The target is the bacterial molecular chaperone Hsp90, possibly a single domain of it.

Target sequence: MDTKLLVEKTRELMASQTCCAEAKEAAQRFLDAVGTAAEKEETEKYLAELEEDIVTVDGLISFARSDAGKAHFGEETAAGIAAHGEEIKAAGAKYCDCPACAIVAEILGK

Starting nanobody, numbered sequentially like the target: DVQLQASGGGSVQAGGSLRLSCVASQNVADMNALGWYRQVPGSQRERVALIKDDSIKYAGSVEGRFTISRDNAKNSIYLQMNNLKPEDSAVYYCRATDYGSYWGQGTQVTVSS

All structures and binding effects described here are computer predictions, not measurements.

The first mutant combines R95M and Y99D in CDR3, and computed binding goes down sharply. In the starting design, R95 forms salt bridges with the target's E22, E49, E52 and D53, while Y99 rests against its V55, L60, F63 and F73. The mutant has no reliable docking. Removing a positive charge from an acidic patch and putting a carboxylate into a hydrophobic one could each be costly, but their effects cannot be separated here.

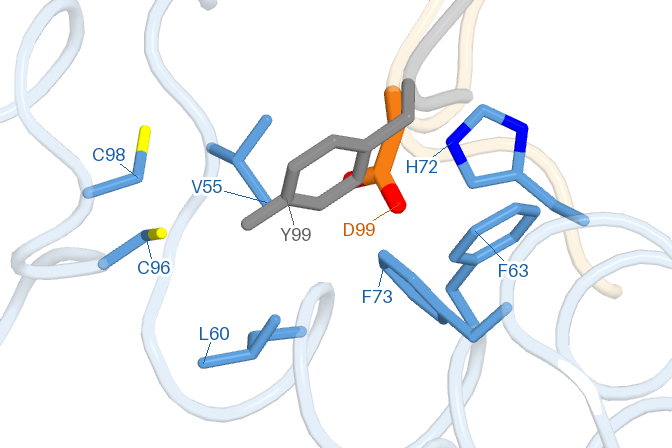
Y99D overlaid on the earlier pose near target V55, L60, F63 and F73, with the old side chain gray, the new one orange and target residues blue. Here and below, any dashes link polar atoms that lie close in one sampled model; only those that persist from model to model count as bonds in the text.

K52H, in CDR2, is expected to hurt badly. The lysine hydrogen-bonds to the target backbone at E51, E52 and I54, and with histidine the model cannot settle on a binding mode. A shorter, mostly neutral ring is probably a poor substitute for a flexible amine that can reach backbone carbonyls.

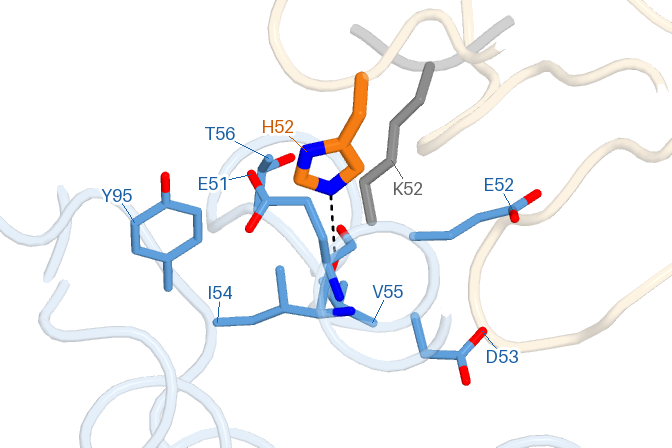
K52H beside target E51, E52, D53 and I54.

With L50P, also in CDR2, computed binding goes up. Proline touches the target's E52 just as leucine does, but the binder's R47 gains a salt bridge to target E49 and lies against both glutamates, while its N32 loses touch with target V55. The benefit may be indirect, through a better seating of R47. This mutant becomes the current lead.

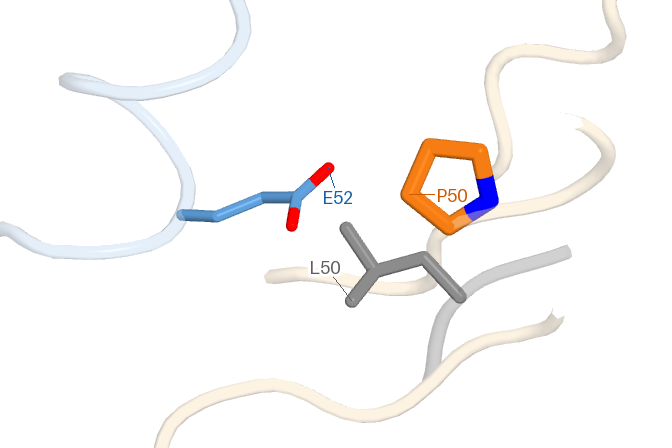
L50P next to target E52.

Pairing N32R with D53R gives what is expected to be a much weaker binder. In the lead, N32 of CDR1 hydrogen-bonds to the target backbone at E52, I54 and T56, and the binder's D53 sits near the like-charged target E51. Reversing that charge looks favorable on paper, yet no dependable pose emerges. Arginine may fit poorly at 32, though either replacement could be responsible.

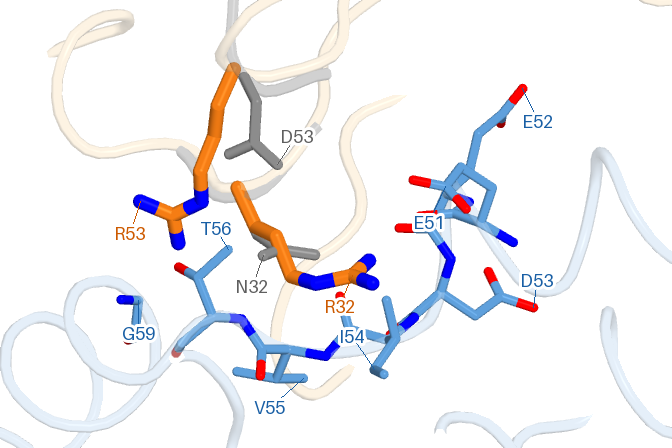
N32R and D53R overlaid on the earlier pose, near target E51, E52, I54 and T56.

N32D and D98F together are expected to help. D32 gives up the bonds to target E52 and I54 and concentrates on T56, hydrogen-bonding to both its backbone and side chain. In CDR3, D98 touches only target F63, whereas F98 spreads across S62, F63 and S66. The binder's A33 and P50 ease away from target E52. Both new side chains plausibly contribute, and both are carried into the new lead.

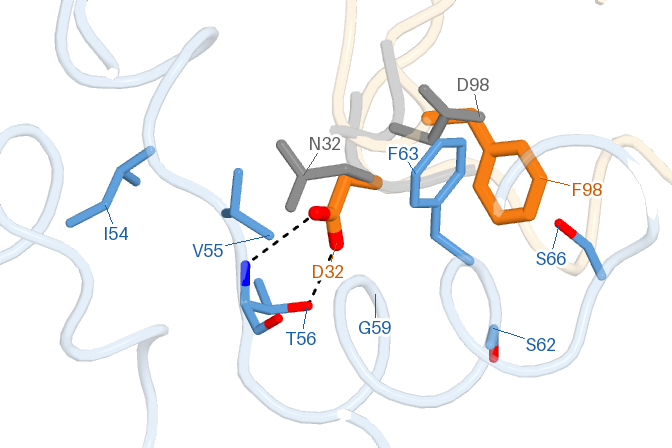
N32D and D98F with target T56, S62, F63 and S66.

Computed binding falls steeply with D32R. The aspartate's hold on target T56 disappears, arginine finds no lasting partner, and the binder's F98 slips off target S62 and S66. Small gains near target E22 and E52 do not compensate. A long, positive side chain seems unsuited to this spot.

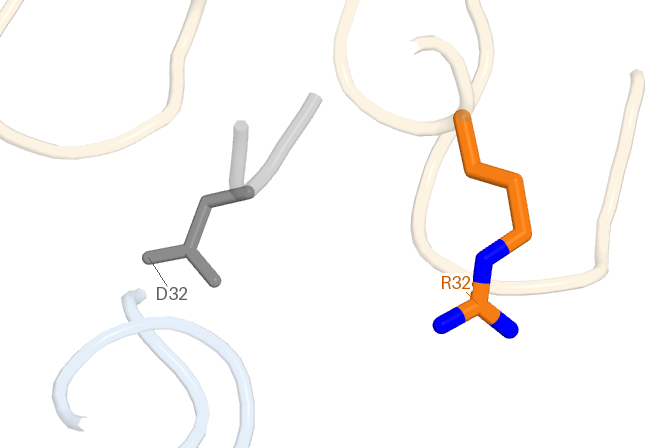
D32R with the old binder overlaid on the new pose, where no target residue is close enough to be drawn.

R95N is expected to hurt severely. The lead's arginine pairs with target E49, E52 and D53, and the asparagine mutant cannot be placed with confidence. Polarity without charge or reach appears insufficient for this acidic cluster.

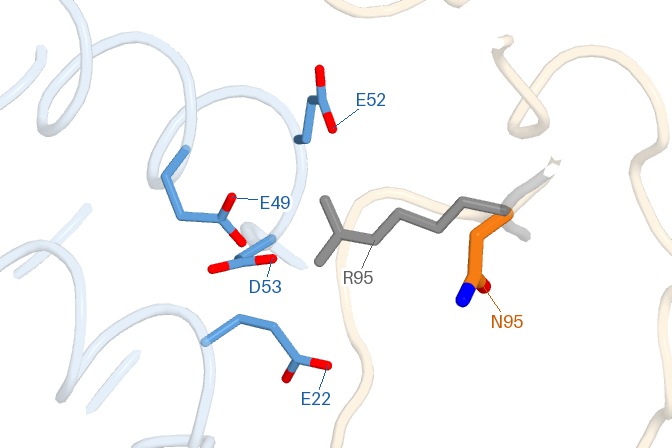
R95N overlaid on the earlier pose, facing target E22, E49, E52 and D53.

The R95L mutant is expected to be a far weaker binder. Leucine cannot form the arginine's salt bridges, and again there is no trustworthy pose. A hydrocarbon side chain would leave the target's carboxylates without a countercharge.

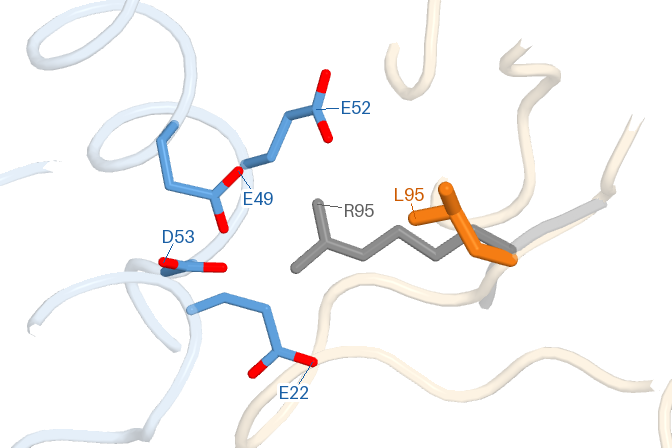
R95L overlaid on the earlier pose, near target E22, E49, E52 and D53.

For F98K, computed binding goes down by a wide margin. Lysine offers a hydrogen bond to target S62 but gives up the ring's close fit against S62, F63 and S66. Covering this surface seems to matter more than adding a polar bond.

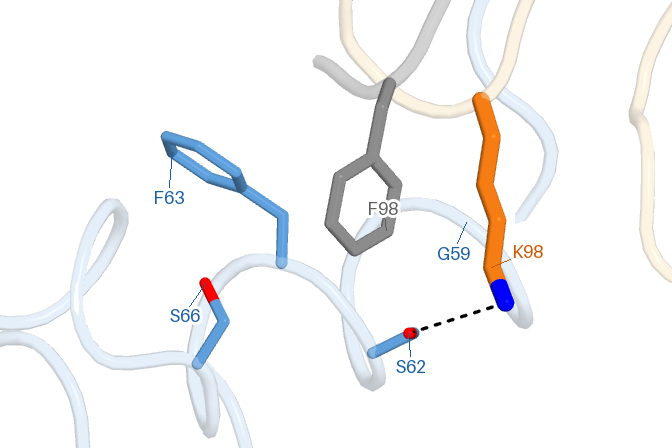
F98K beside target S62, F63 and S66.

D32Y is expected to weaken binding greatly. Tyrosine leans on target V55 and G59 instead of hydrogen-bonding to T56, and the binder's F98 loses target S62 and S66. As with arginine, a bulky residue here seems to disturb CDR3 as well as its own site.

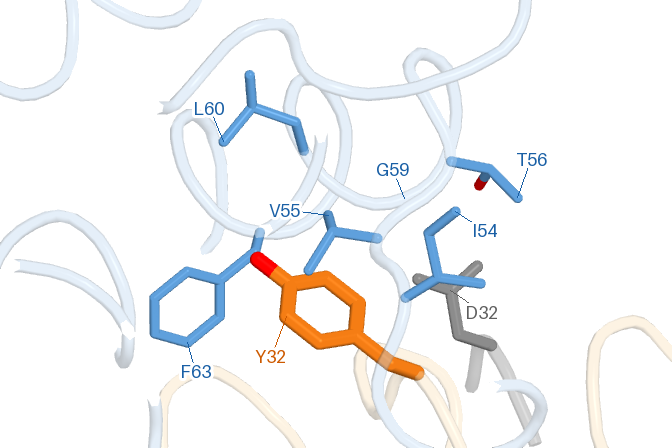
D32Y near target V55, T56 and G59.

Replacement R95Y sends computed binding far down. The salt bridges to target E49, E52 and D53 are no longer possible, and the docking is uncertain. Tyrosine is large and can donate a hydrogen bond, so the likeliest lesson is that this site needs the charge, which asparagine and leucine also lack.

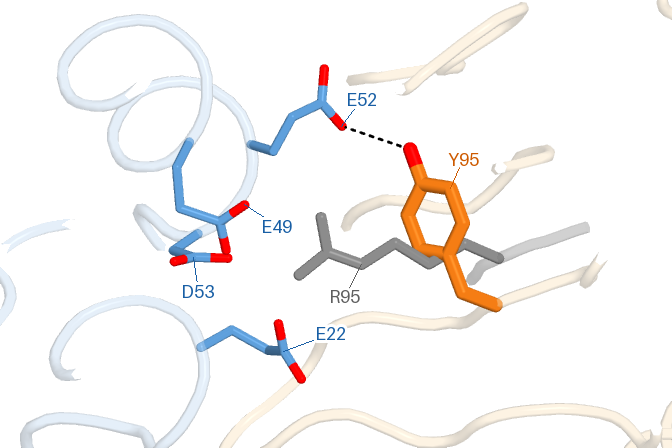
R95Y overlaid on the earlier pose, among target E22, E49, E52 and D53.

F98M is expected to be a weaker binder than the current lead. Methionine keeps contact with target S62 and F63 but misses S66. The penalty is milder than for lysine, suggesting that a nonpolar chain partly replaces the broad face of a ring.

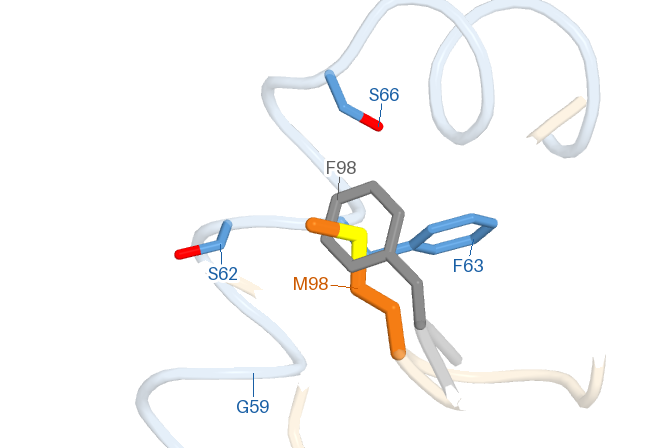
F98M with target S62, F63 and S66.

In CDR1, A33H is expected to hurt a great deal. Alanine only grazes target E52, while histidine presses against it and the binder's F98 loses target S66. The extra bulk may shift the binder, although these modest changes do not fully explain so large a drop.

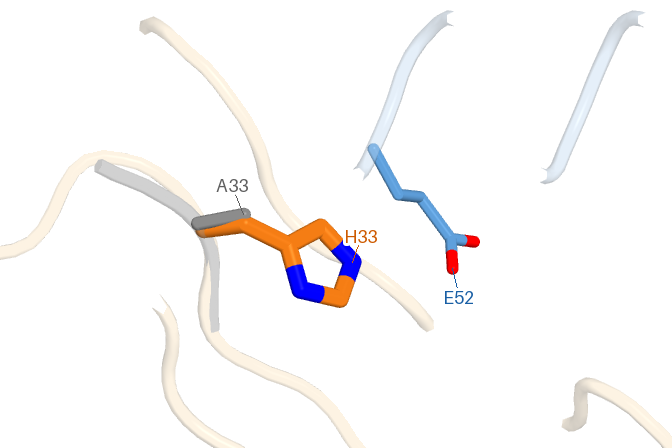
A33H next to target E52.

With F98Y, computed binding stays about the same. Tyrosine preserves the contacts with target S62, F63 and S66, and adds hydrogen bonds to the S62 side chain and the backbone of S62 and F63. These bring no clear gain, perhaps because they only repay the hydroxyl's lost bonds to water. The lead keeps F98.

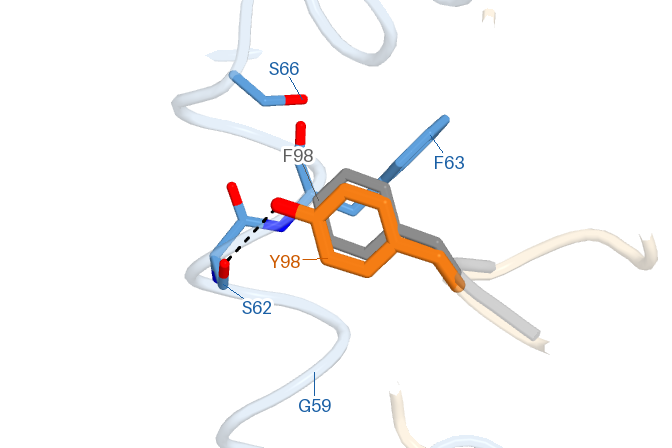
F98Y against target S62, F63 and S66.

D32S is expected to be a much weaker binder. Serine retains the hydrogen bonds to target T56 but no longer nestles against it. Elsewhere, the binder's Y99 loses target V55 and its S101 loses the bond to target E22, while its D30 gains one to target S62. Hydrogen bonding alone seems insufficient, and aspartate's shape or charge may help position the loops.

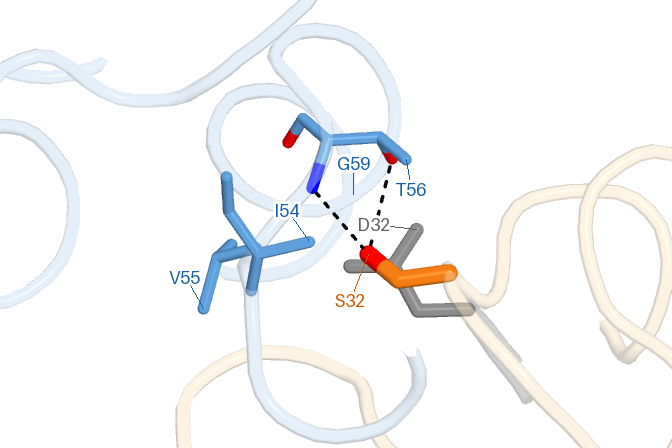
D32S beside target V55 and T56.

Computed binding goes up with G100L in CDR3. Glycine makes no persistent contact, whereas leucine reaches target F63 and H72, probably extending the nonpolar contact around the binder's Y99. The binder's T97 gains a bond to the backbone of target E52 as its K52 loses one. Its D30 now touches target S62, and its D53 no longer sits close to target E51. This mutant becomes the current lead.

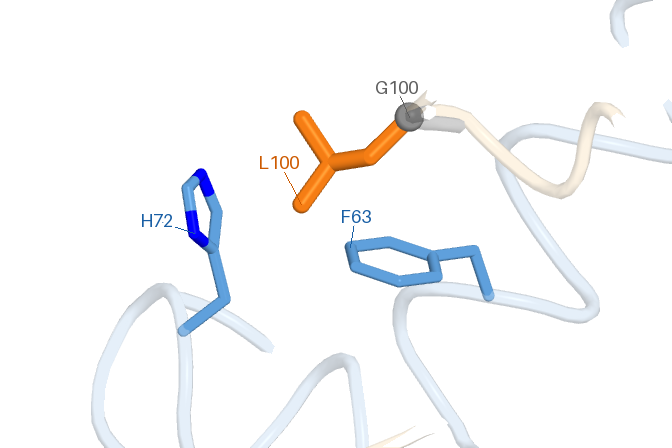
G100L with target F63 and H72.

Q26G, in CDR1, leaves computed binding essentially unchanged. Glutamine only brushes target A68 and glycine has no regular contact, so there seems little to lose at this edge. The lead keeps Q26.

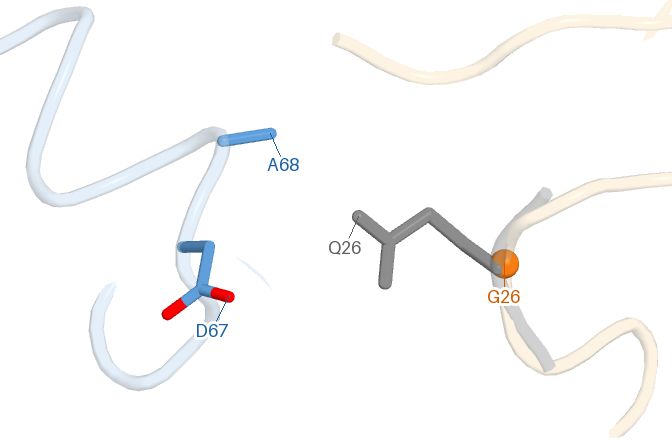
Q26G near target D67 and A68.

The best design carries N32D, L50P, D98F and G100L, and is expected to be a far stronger binder than the start, with a confidently predicted interface.

Final sequence: DVQLQASGGGSVQAGGSLRLSCVASQNVADMDALGWYRQVPGSQRERVAPIKDDSIKYAGSVEGRFTISRDNAKNSIYLQMNNLKPEDSAVYYCRATFYLSYWGQGTQVTVSS

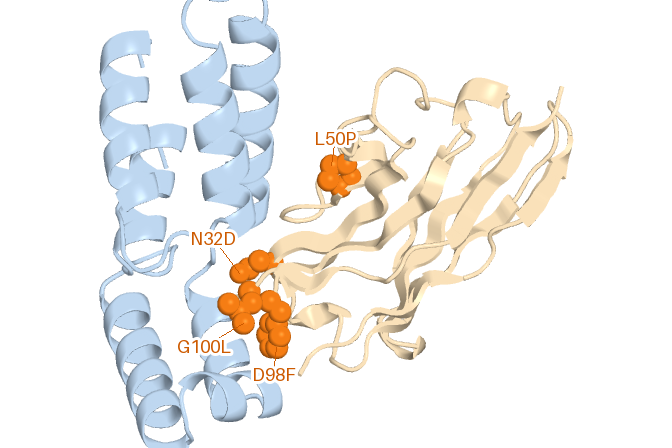
The final complex, with the target pale blue, the binder pale orange and the side chains that differ from the start as orange spheres.

The predictions favor a binder that meets the target's acidic patch with positive charge. Arginine at 95 pairs with target E49, E52 and D53, supported by R47, while lysine at 52 bonds to the nearby target backbone. Proline is preferred to leucine at 50. The binder's Y37, Q44, S101 and W103 add hydrogen bonds but were never varied.

Around target F63, the predictions favor aromatic and nonpolar side chains: phenylalanine or tyrosine at 98, leucine at 100, and the original tyrosine at 99, which was never replaced on its own. At target T56, they favor aspartate at binder position 32. They argue against neutral residues at 95, histidine at 33 or 52, lysine or methionine at 98, and arginine, tyrosine or serine at 32.